The starting design was a 124-residue nanobody that lay against the staphylobilin-producing heme oxygenase of Staphylococcus haemolyticus, with its CDR3 reaching in between the target's helices and strands. Each reported effect rests on a computed assessment of a predicted structure; nothing was measured.

Target: MFVVTNRITVKKGFAEKMAPRFTKGGKIEALQGFHKIEVWKVTRDHENEDMYVNTWWETEKDFEAWTKSDAFKEAHQNRDKTSSESSPVISSEIVKATVLSTLN

Starting binder: EVQLVESGGGLVQPGGSLRLSCAASGFTFEDAWMSWVRQAPGKGLEWVAVITDDGDLADYVDSVKGRFTISRDNAKKSLYLQMNSLRAEDTAVYYCAREKPLGPFSQRLSFDVRGQGTLVTVSS

With each chain numbered sequentially, binder Trp33 and CDR2 covered the target's Phe14 and Lys17. At the CDR3 tip, Pro104 and Phe105 met a largely hydrophobic pocket around target Trp66, while the end of CDR3 and framework residues Leu45 and Trp47 followed the target loop from Asn78 to Pro88.

The first step combined Asp53Asn, Gln107Thr and Phe111Ile. Asp53 had no steady partner, Gln107 hydrogen-bonded to target Ser92, and Phe111 rested against target Asp80. Predicted binding was unchanged, leaving the start as the incumbent. Ile111 only grazed the target, but the Thr107 backbone bonded to target Ser87, perhaps offsetting the losses.

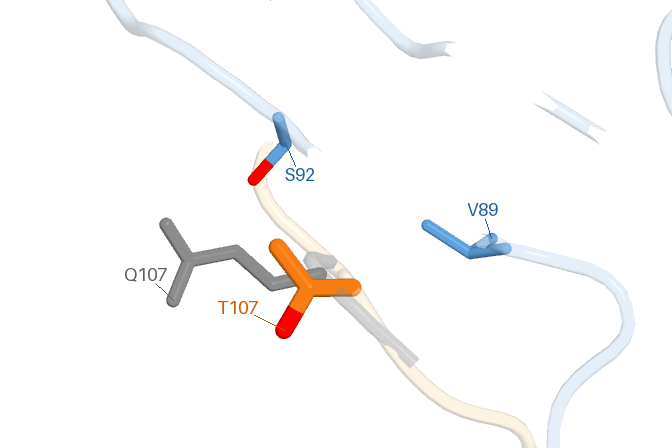
Gln107Thr beside target Val89 and Ser92, with the old side chain gray, the new one orange and target residues blue. Only one of the repeated predictions is pictured each time, with dashes for its possible hydrogen bonds; the text counts only contacts that most of the models share.

Step two joined Gln107Thr and Phe111Val with Ala58Thr, at the fringe of target Phe14, and Leu102Pro, where leucine lay against target Arg21 and Phe22. The variant ranked level with the incumbent. Proline kept both packing partners, while Thr107 and Val111 made only faint contact, suggesting that the original interactions at these two positions were replaceable.

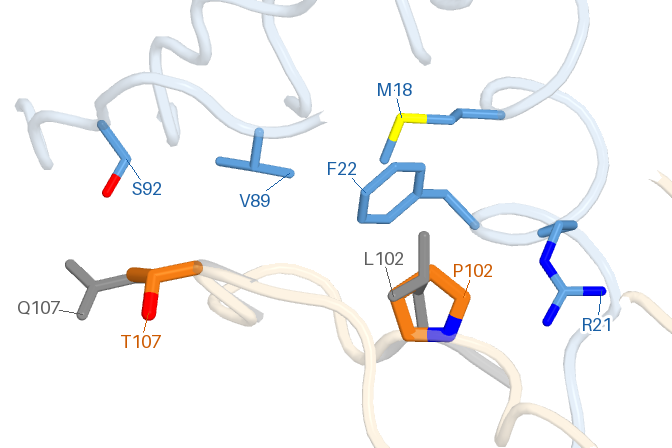
Leu102Pro and Gln107Thr with target Arg21, Phe22 and Ser92.

Step three carried Thr52Val, Ala58Thr, Gln107Leu and Phe111Val; Thr52 had touched target Phe14 and Lys17. This set was computed to be unfavorable. Val52 retained only Lys17, Leu107 could not bond to target Ser92, and binder Phe105 lost its packing against target Phe72 and His76. Resemblance to step two made Thr52Val a suspect, although position 107 also differed.

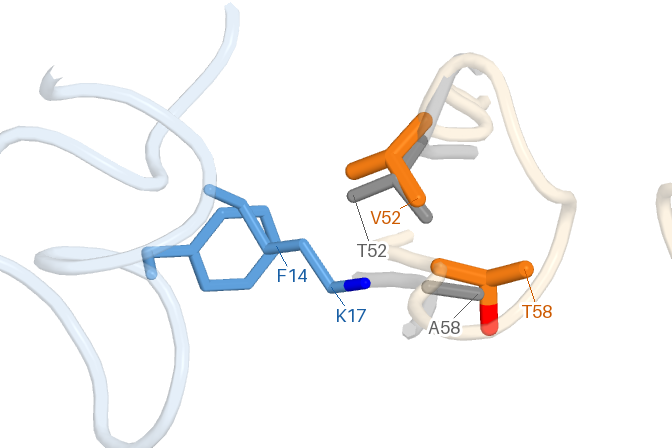
Thr52Val and Ala58Thr beside target Phe14 and Lys17.

Next came Lys100Arg, Pro101Val, Leu109Arg and Phe111Ala. Lys100 had hydrogen-bonded to target Arg21 and Gln77, Pro101 had skimmed the surface, and Leu109 had leaned on target Pro88. Predicted binding was reduced. Arg100 reached the backbone of target Ala75 and Gln77, and Arg109 moved to target Ser86 and Ser87. Binder Leu45 lost its hold on target Thr82 and Ser83, so the new contacts may have come at the framework's expense.

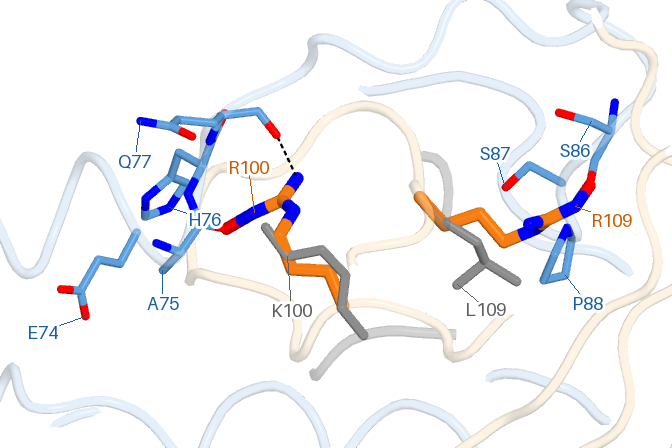
Lys100Arg and Leu109Arg with target Ala75, Gln77, Ser86 and Pro88.

Step five introduced Lys100Arg, Phe105Gly, Arg108Thr and Phe111Ile. Arg108 had brushed the target loop, whereas Phe105 sat among target Val4, Phe63, Trp66, Phe72, His76 and Ile94. The variant ranked lower. Gly105 preserved only the backbone bond to His76. An emptied hydrophobic pocket was the likeliest cause, though this substitution was not tested alone.

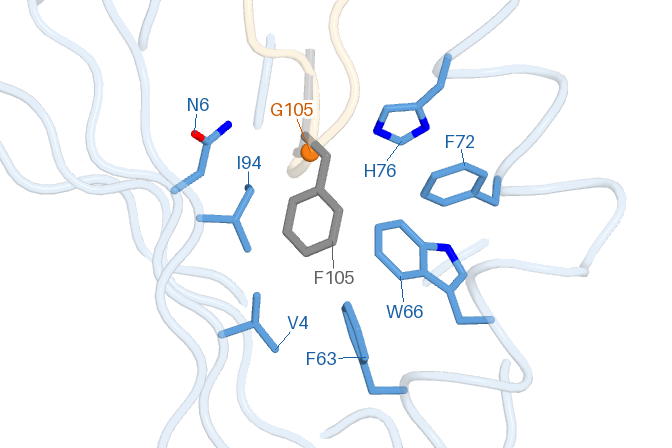
Phe105Gly amid target Phe63, Trp66, Phe72 and His76.

Asp56Glu then lengthened a side chain that formed a salt bridge with target Lys17. It was computed to be neutral, and the start remained the incumbent. Glutamate made the same bridge, which apparently tolerated either length.

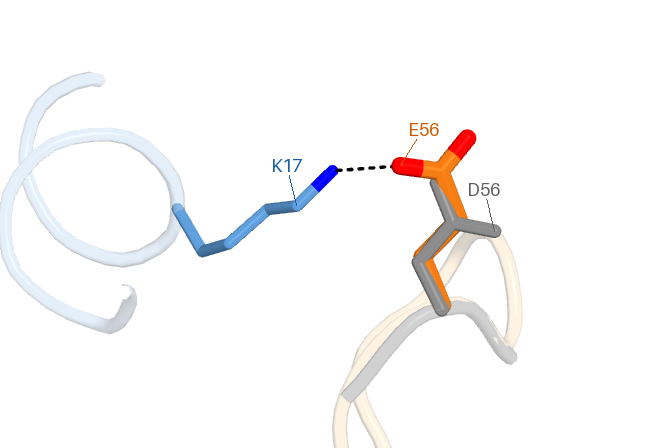
Asp56Glu opposite target Lys17.

Step seven brought together Leu102Pro, beside target Arg21 and Phe22, with Arg108Thr and Phe111Thr along the target loop. Predicted binding was slightly improved, and all three were carried forward. Pro102 kept its packing and Thr108 remained peripheral. Thr111 hydrogen-bonded to target Asp80 through both backbone and side chain, and binder Arg114 gained a salt bridge to the same aspartate. These polar contacts may have just outweighed the bonds that binder Lys100 lost.

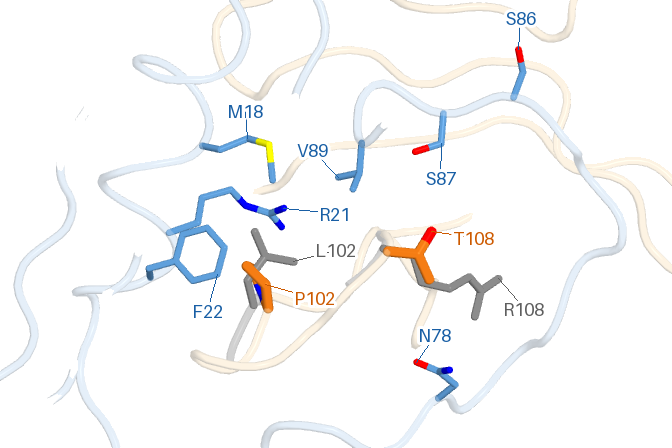
Leu102Pro and Arg108Thr with target Arg21, Phe22, Ser87 and Val89.

On that incumbent, step eight made Asp56Glu and Phe105Leu, replacing the ring in the pocket, along with the reversals Pro102Leu and Thr111Phe. The combination ranked higher and became the incumbent. Leu105 kept all the pocket contacts except target Val4, Leu102 added a backbone bond to target Arg21, and Phe111 returned to packing against target Asp80. Leucine has the backbone NH that proline lacks, which might have helped at 102, but no one substitution could be credited.

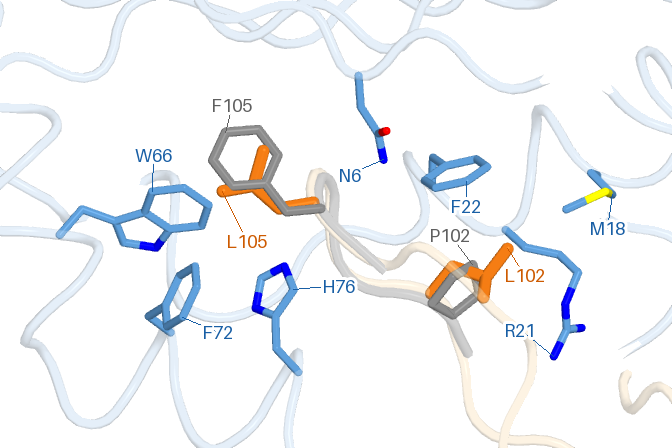
Phe105Leu and Pro102Leu with target Arg21, Phe22, Trp66 and His76.

Step nine was Pro101Leu alone, at a proline that scarcely reached target Arg21. It was predicted to improve binding and was retained. Leu101 lay against target Arg21 and Lys24, whose long aliphatic stems plausibly offered it a nonpolar surface.

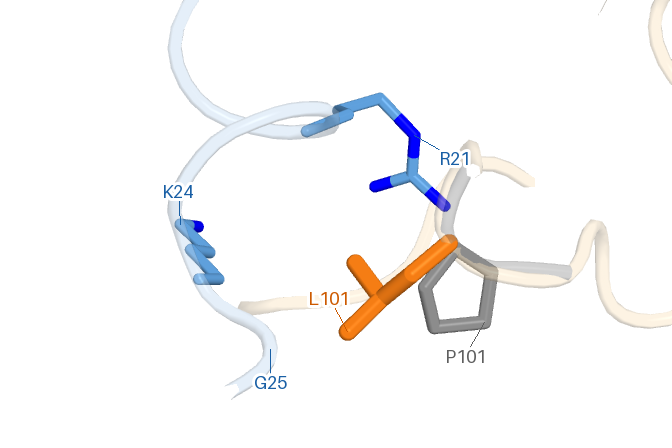
Pro101Leu near target Arg21, Lys24 and Gly25.

Step ten comprised Glu30Ser, Leu57Ala, Leu101Pro and Thr108Arg. Glu30 had no lasting contact, Leu57 covered target Gly13, Phe14 and Lys17, and Thr108 by now bonded to target Ser87. Predicted binding was reduced. Ala57 reached only Phe14, and Pro101 made just glancing contacts. Arg108 gained several hydrogen bonds and a salt bridge to target Asp80, but these apparently did not repay the lost packing.

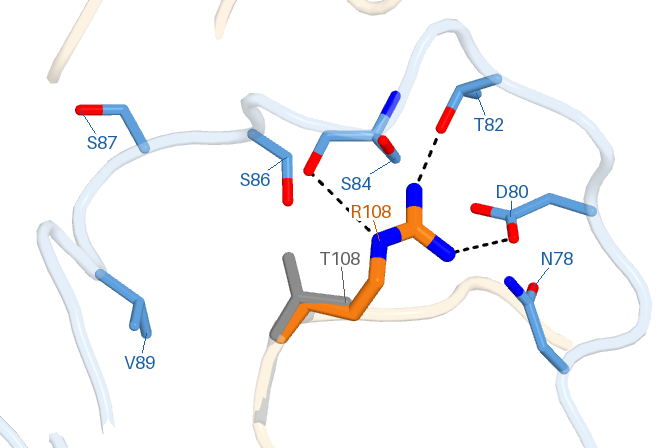
Thr108Arg among target Asn78, Asp80, Thr82 and Ser84.

Glu99Tyr next replaced a residue whose backbone bonded to target Arg21. The ranking hardly moved, and the incumbent stood. Tyrosine kept that bond, as might be expected of a main-chain interaction.

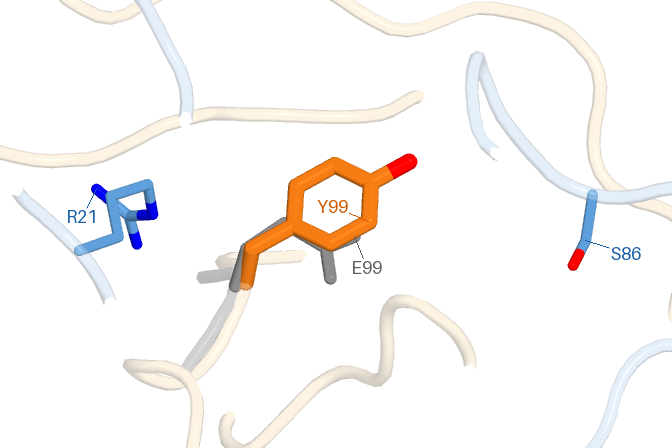
Glu99Tyr with target Arg21 and Ser86.

Step twelve, Lys100Tyr, removed a lysine then bonded to target Arg21 and the backbone of target Glu74. It was predicted to impair binding. Tyr100 kept the Arg21 bond but exchanged Glu74 for packing against target Arg79, and CDR2 lost some contact with target Phe14 and Lys17. Accommodating the bulky ring may have shifted the binder.

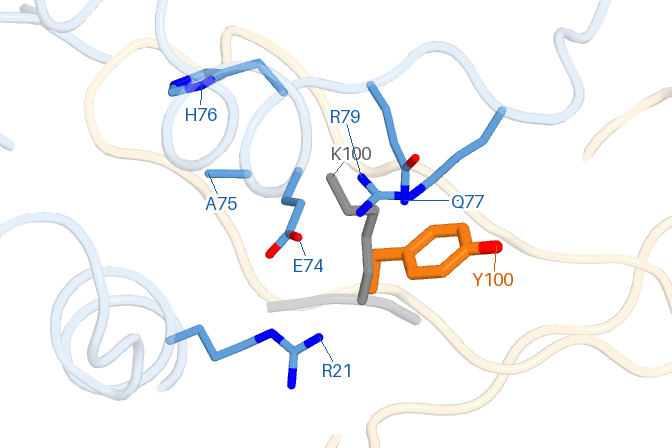
Lys100Tyr near target Arg21, Glu74 and Arg79.

Step thirteen combined Ala58Thr with Leu101Pro and Leu102Pro, replacing both leucines that lay against target Arg21. Predicted binding stayed about the same. Packing at 101 and the backbone bond at 102 faded, while binder Gly103, Thr108 and Leu109 found new hydrogen bonds, possibly in compensation.

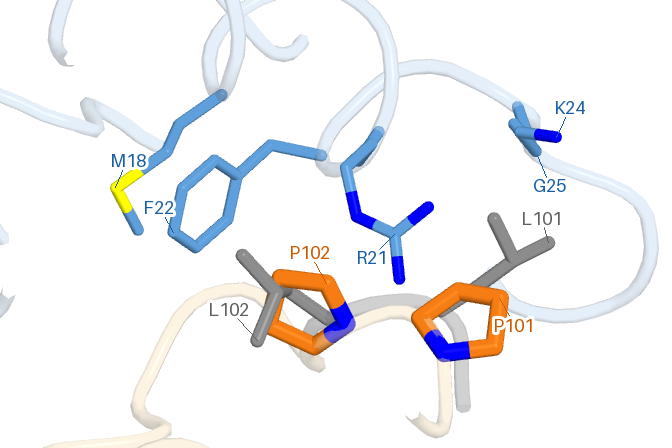
Leu101Pro and Leu102Pro beside target Arg21, Phe22 and Lys24.

Glu30Ser, Leu101Pro and Thr108Arg then returned with Ser110Gly, at a serine only lightly touching target Asn78. This variant ranked alongside the incumbent without displacing it. Here Pro101 still reached target Lys24 and Arg108 formed a salt bridge with target Glu85, which may have cushioned the loss of leucine.

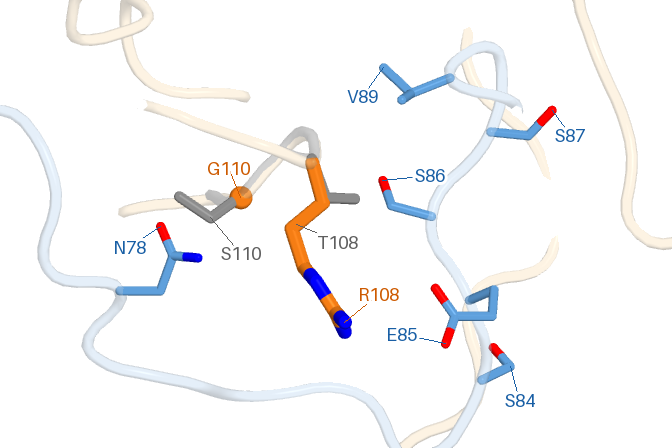
Thr108Arg and Ser110Gly with target Asn78, Glu85 and Ser86.

In step fifteen, Leu57Ala, Leu101Pro and Thr108Arg accompanied Lys100Ala, which removed the amine bonded to target Glu74. The set was computed to be neutral. Ala100 kept the backbone bond to target Arg21, both it and Pro101 engaged target Arg79, and Arg108 bonded to target Thr82. The Glu74 bond thus seemed dispensable. The contacts did not explain why this variant fared better than the similar one in step ten.

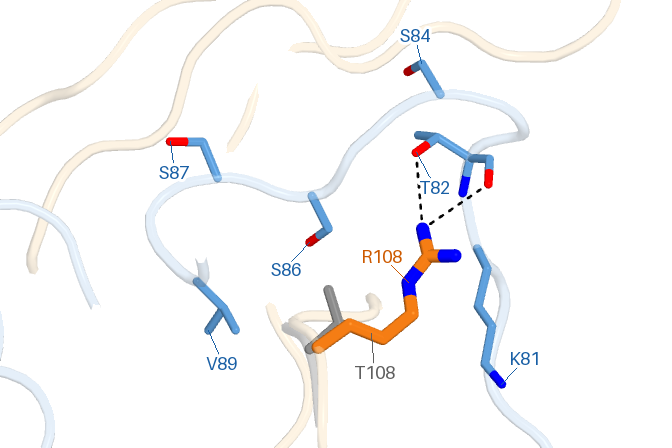
Thr108Arg beside target Lys81, Thr82 and Ser86.

Step sixteen made Leu57Glu, Glu99Trp, Leu101Tyr and Ser106Tyr. Leu57 had lain over target Phe14, Glu99 and Leu101 had contacted target Arg21, and the Ser106 backbone had bonded to target Asn6. The variant ranked far lower. Tyr101 spread across target Arg21, Phe22 and their neighbors, Tyr106 also met Phe22, and Trp99 traded Arg21 for target Pro88. Meanwhile, binder Glu56 lost its bridge to target Lys17. Three added aromatics may have crowded the site, or the extra acid may have disturbed CDR2.

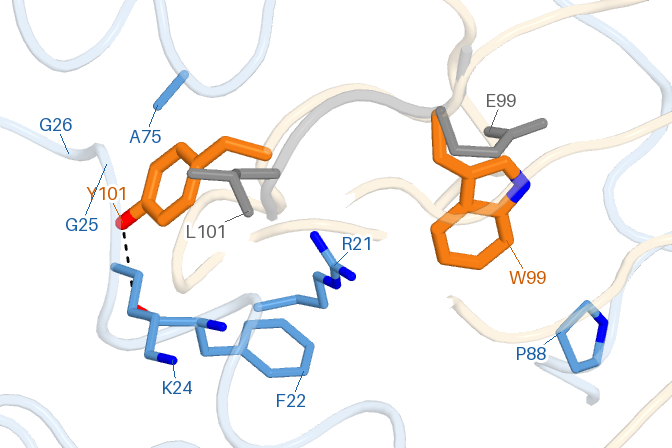
Leu101Tyr and Glu99Trp with target Arg21, Phe22, Lys24 and Pro88.

Glu99Gln removed the charge from a residue held to target Arg21 by its backbone. Predicted binding was essentially unchanged. The bond persisted, suggesting that charge mattered little here.

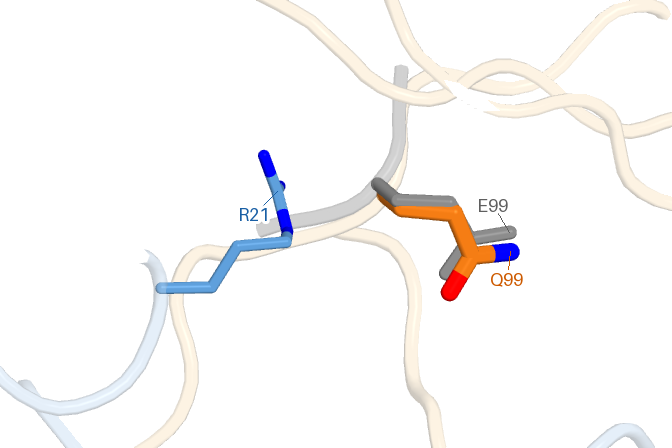
Glu99Gln beside target Arg21.

The best design overall was the incumbent from step nine. It differed from the start by Asp56Glu, Pro101Leu, Phe105Leu and Arg108Thr, ranked far higher, and had a confidently predicted interface.

Final binder: EVQLVESGGGLVQPGGSLRLSCAASGFTFEDAWMSWVRQAPGKGLEWVAVITDDGELADYVDSVKGRFTISRDNAKKSLYLQMNSLRAEDTAVYYCAREKLLGPLSQTLSFDVRGQGTLVTVSS

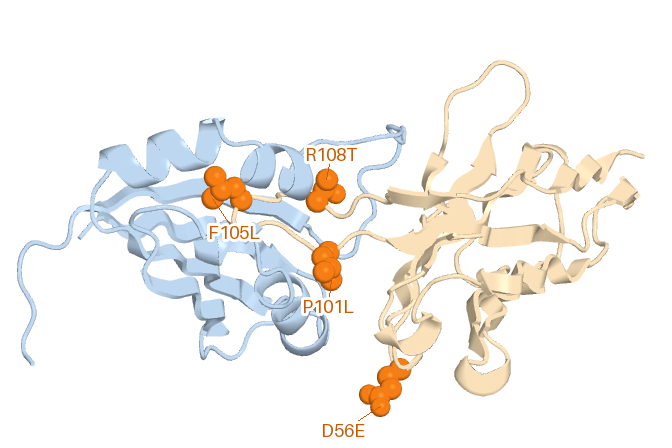
The final complex, with the target pale blue, the binder pale orange and side chains that differ from the start as orange spheres.

Taken together, the predictions favored a hydrophobic CDR3 tip in the pocket around target Trp66, with Pro104 followed by leucine or phenylalanine at 105. Leucines at binder 101 and 102 suited the surface around target Arg21, although some combinations tolerated proline. Only Leu101 showed a predicted benefit in isolation. In CDR2, the favored arrangement kept Thr52 and Leu57 over target Phe14, with acids at 54 and 56 facing target Lys17. Binder Trp33, Leu45 and Trp47 supplied further packing but, like Asp54 and Pro104, were never varied.

Binder positions 99, 107, 108 and 111 appeared more permissive, and extra contacts with the target loop did not reliably improve predicted binding. The predictions argued against tyrosine at 100 and, less directly, against emptying the pocket at 105 or adding several aromatics to CDR3 alongside an acid at 57.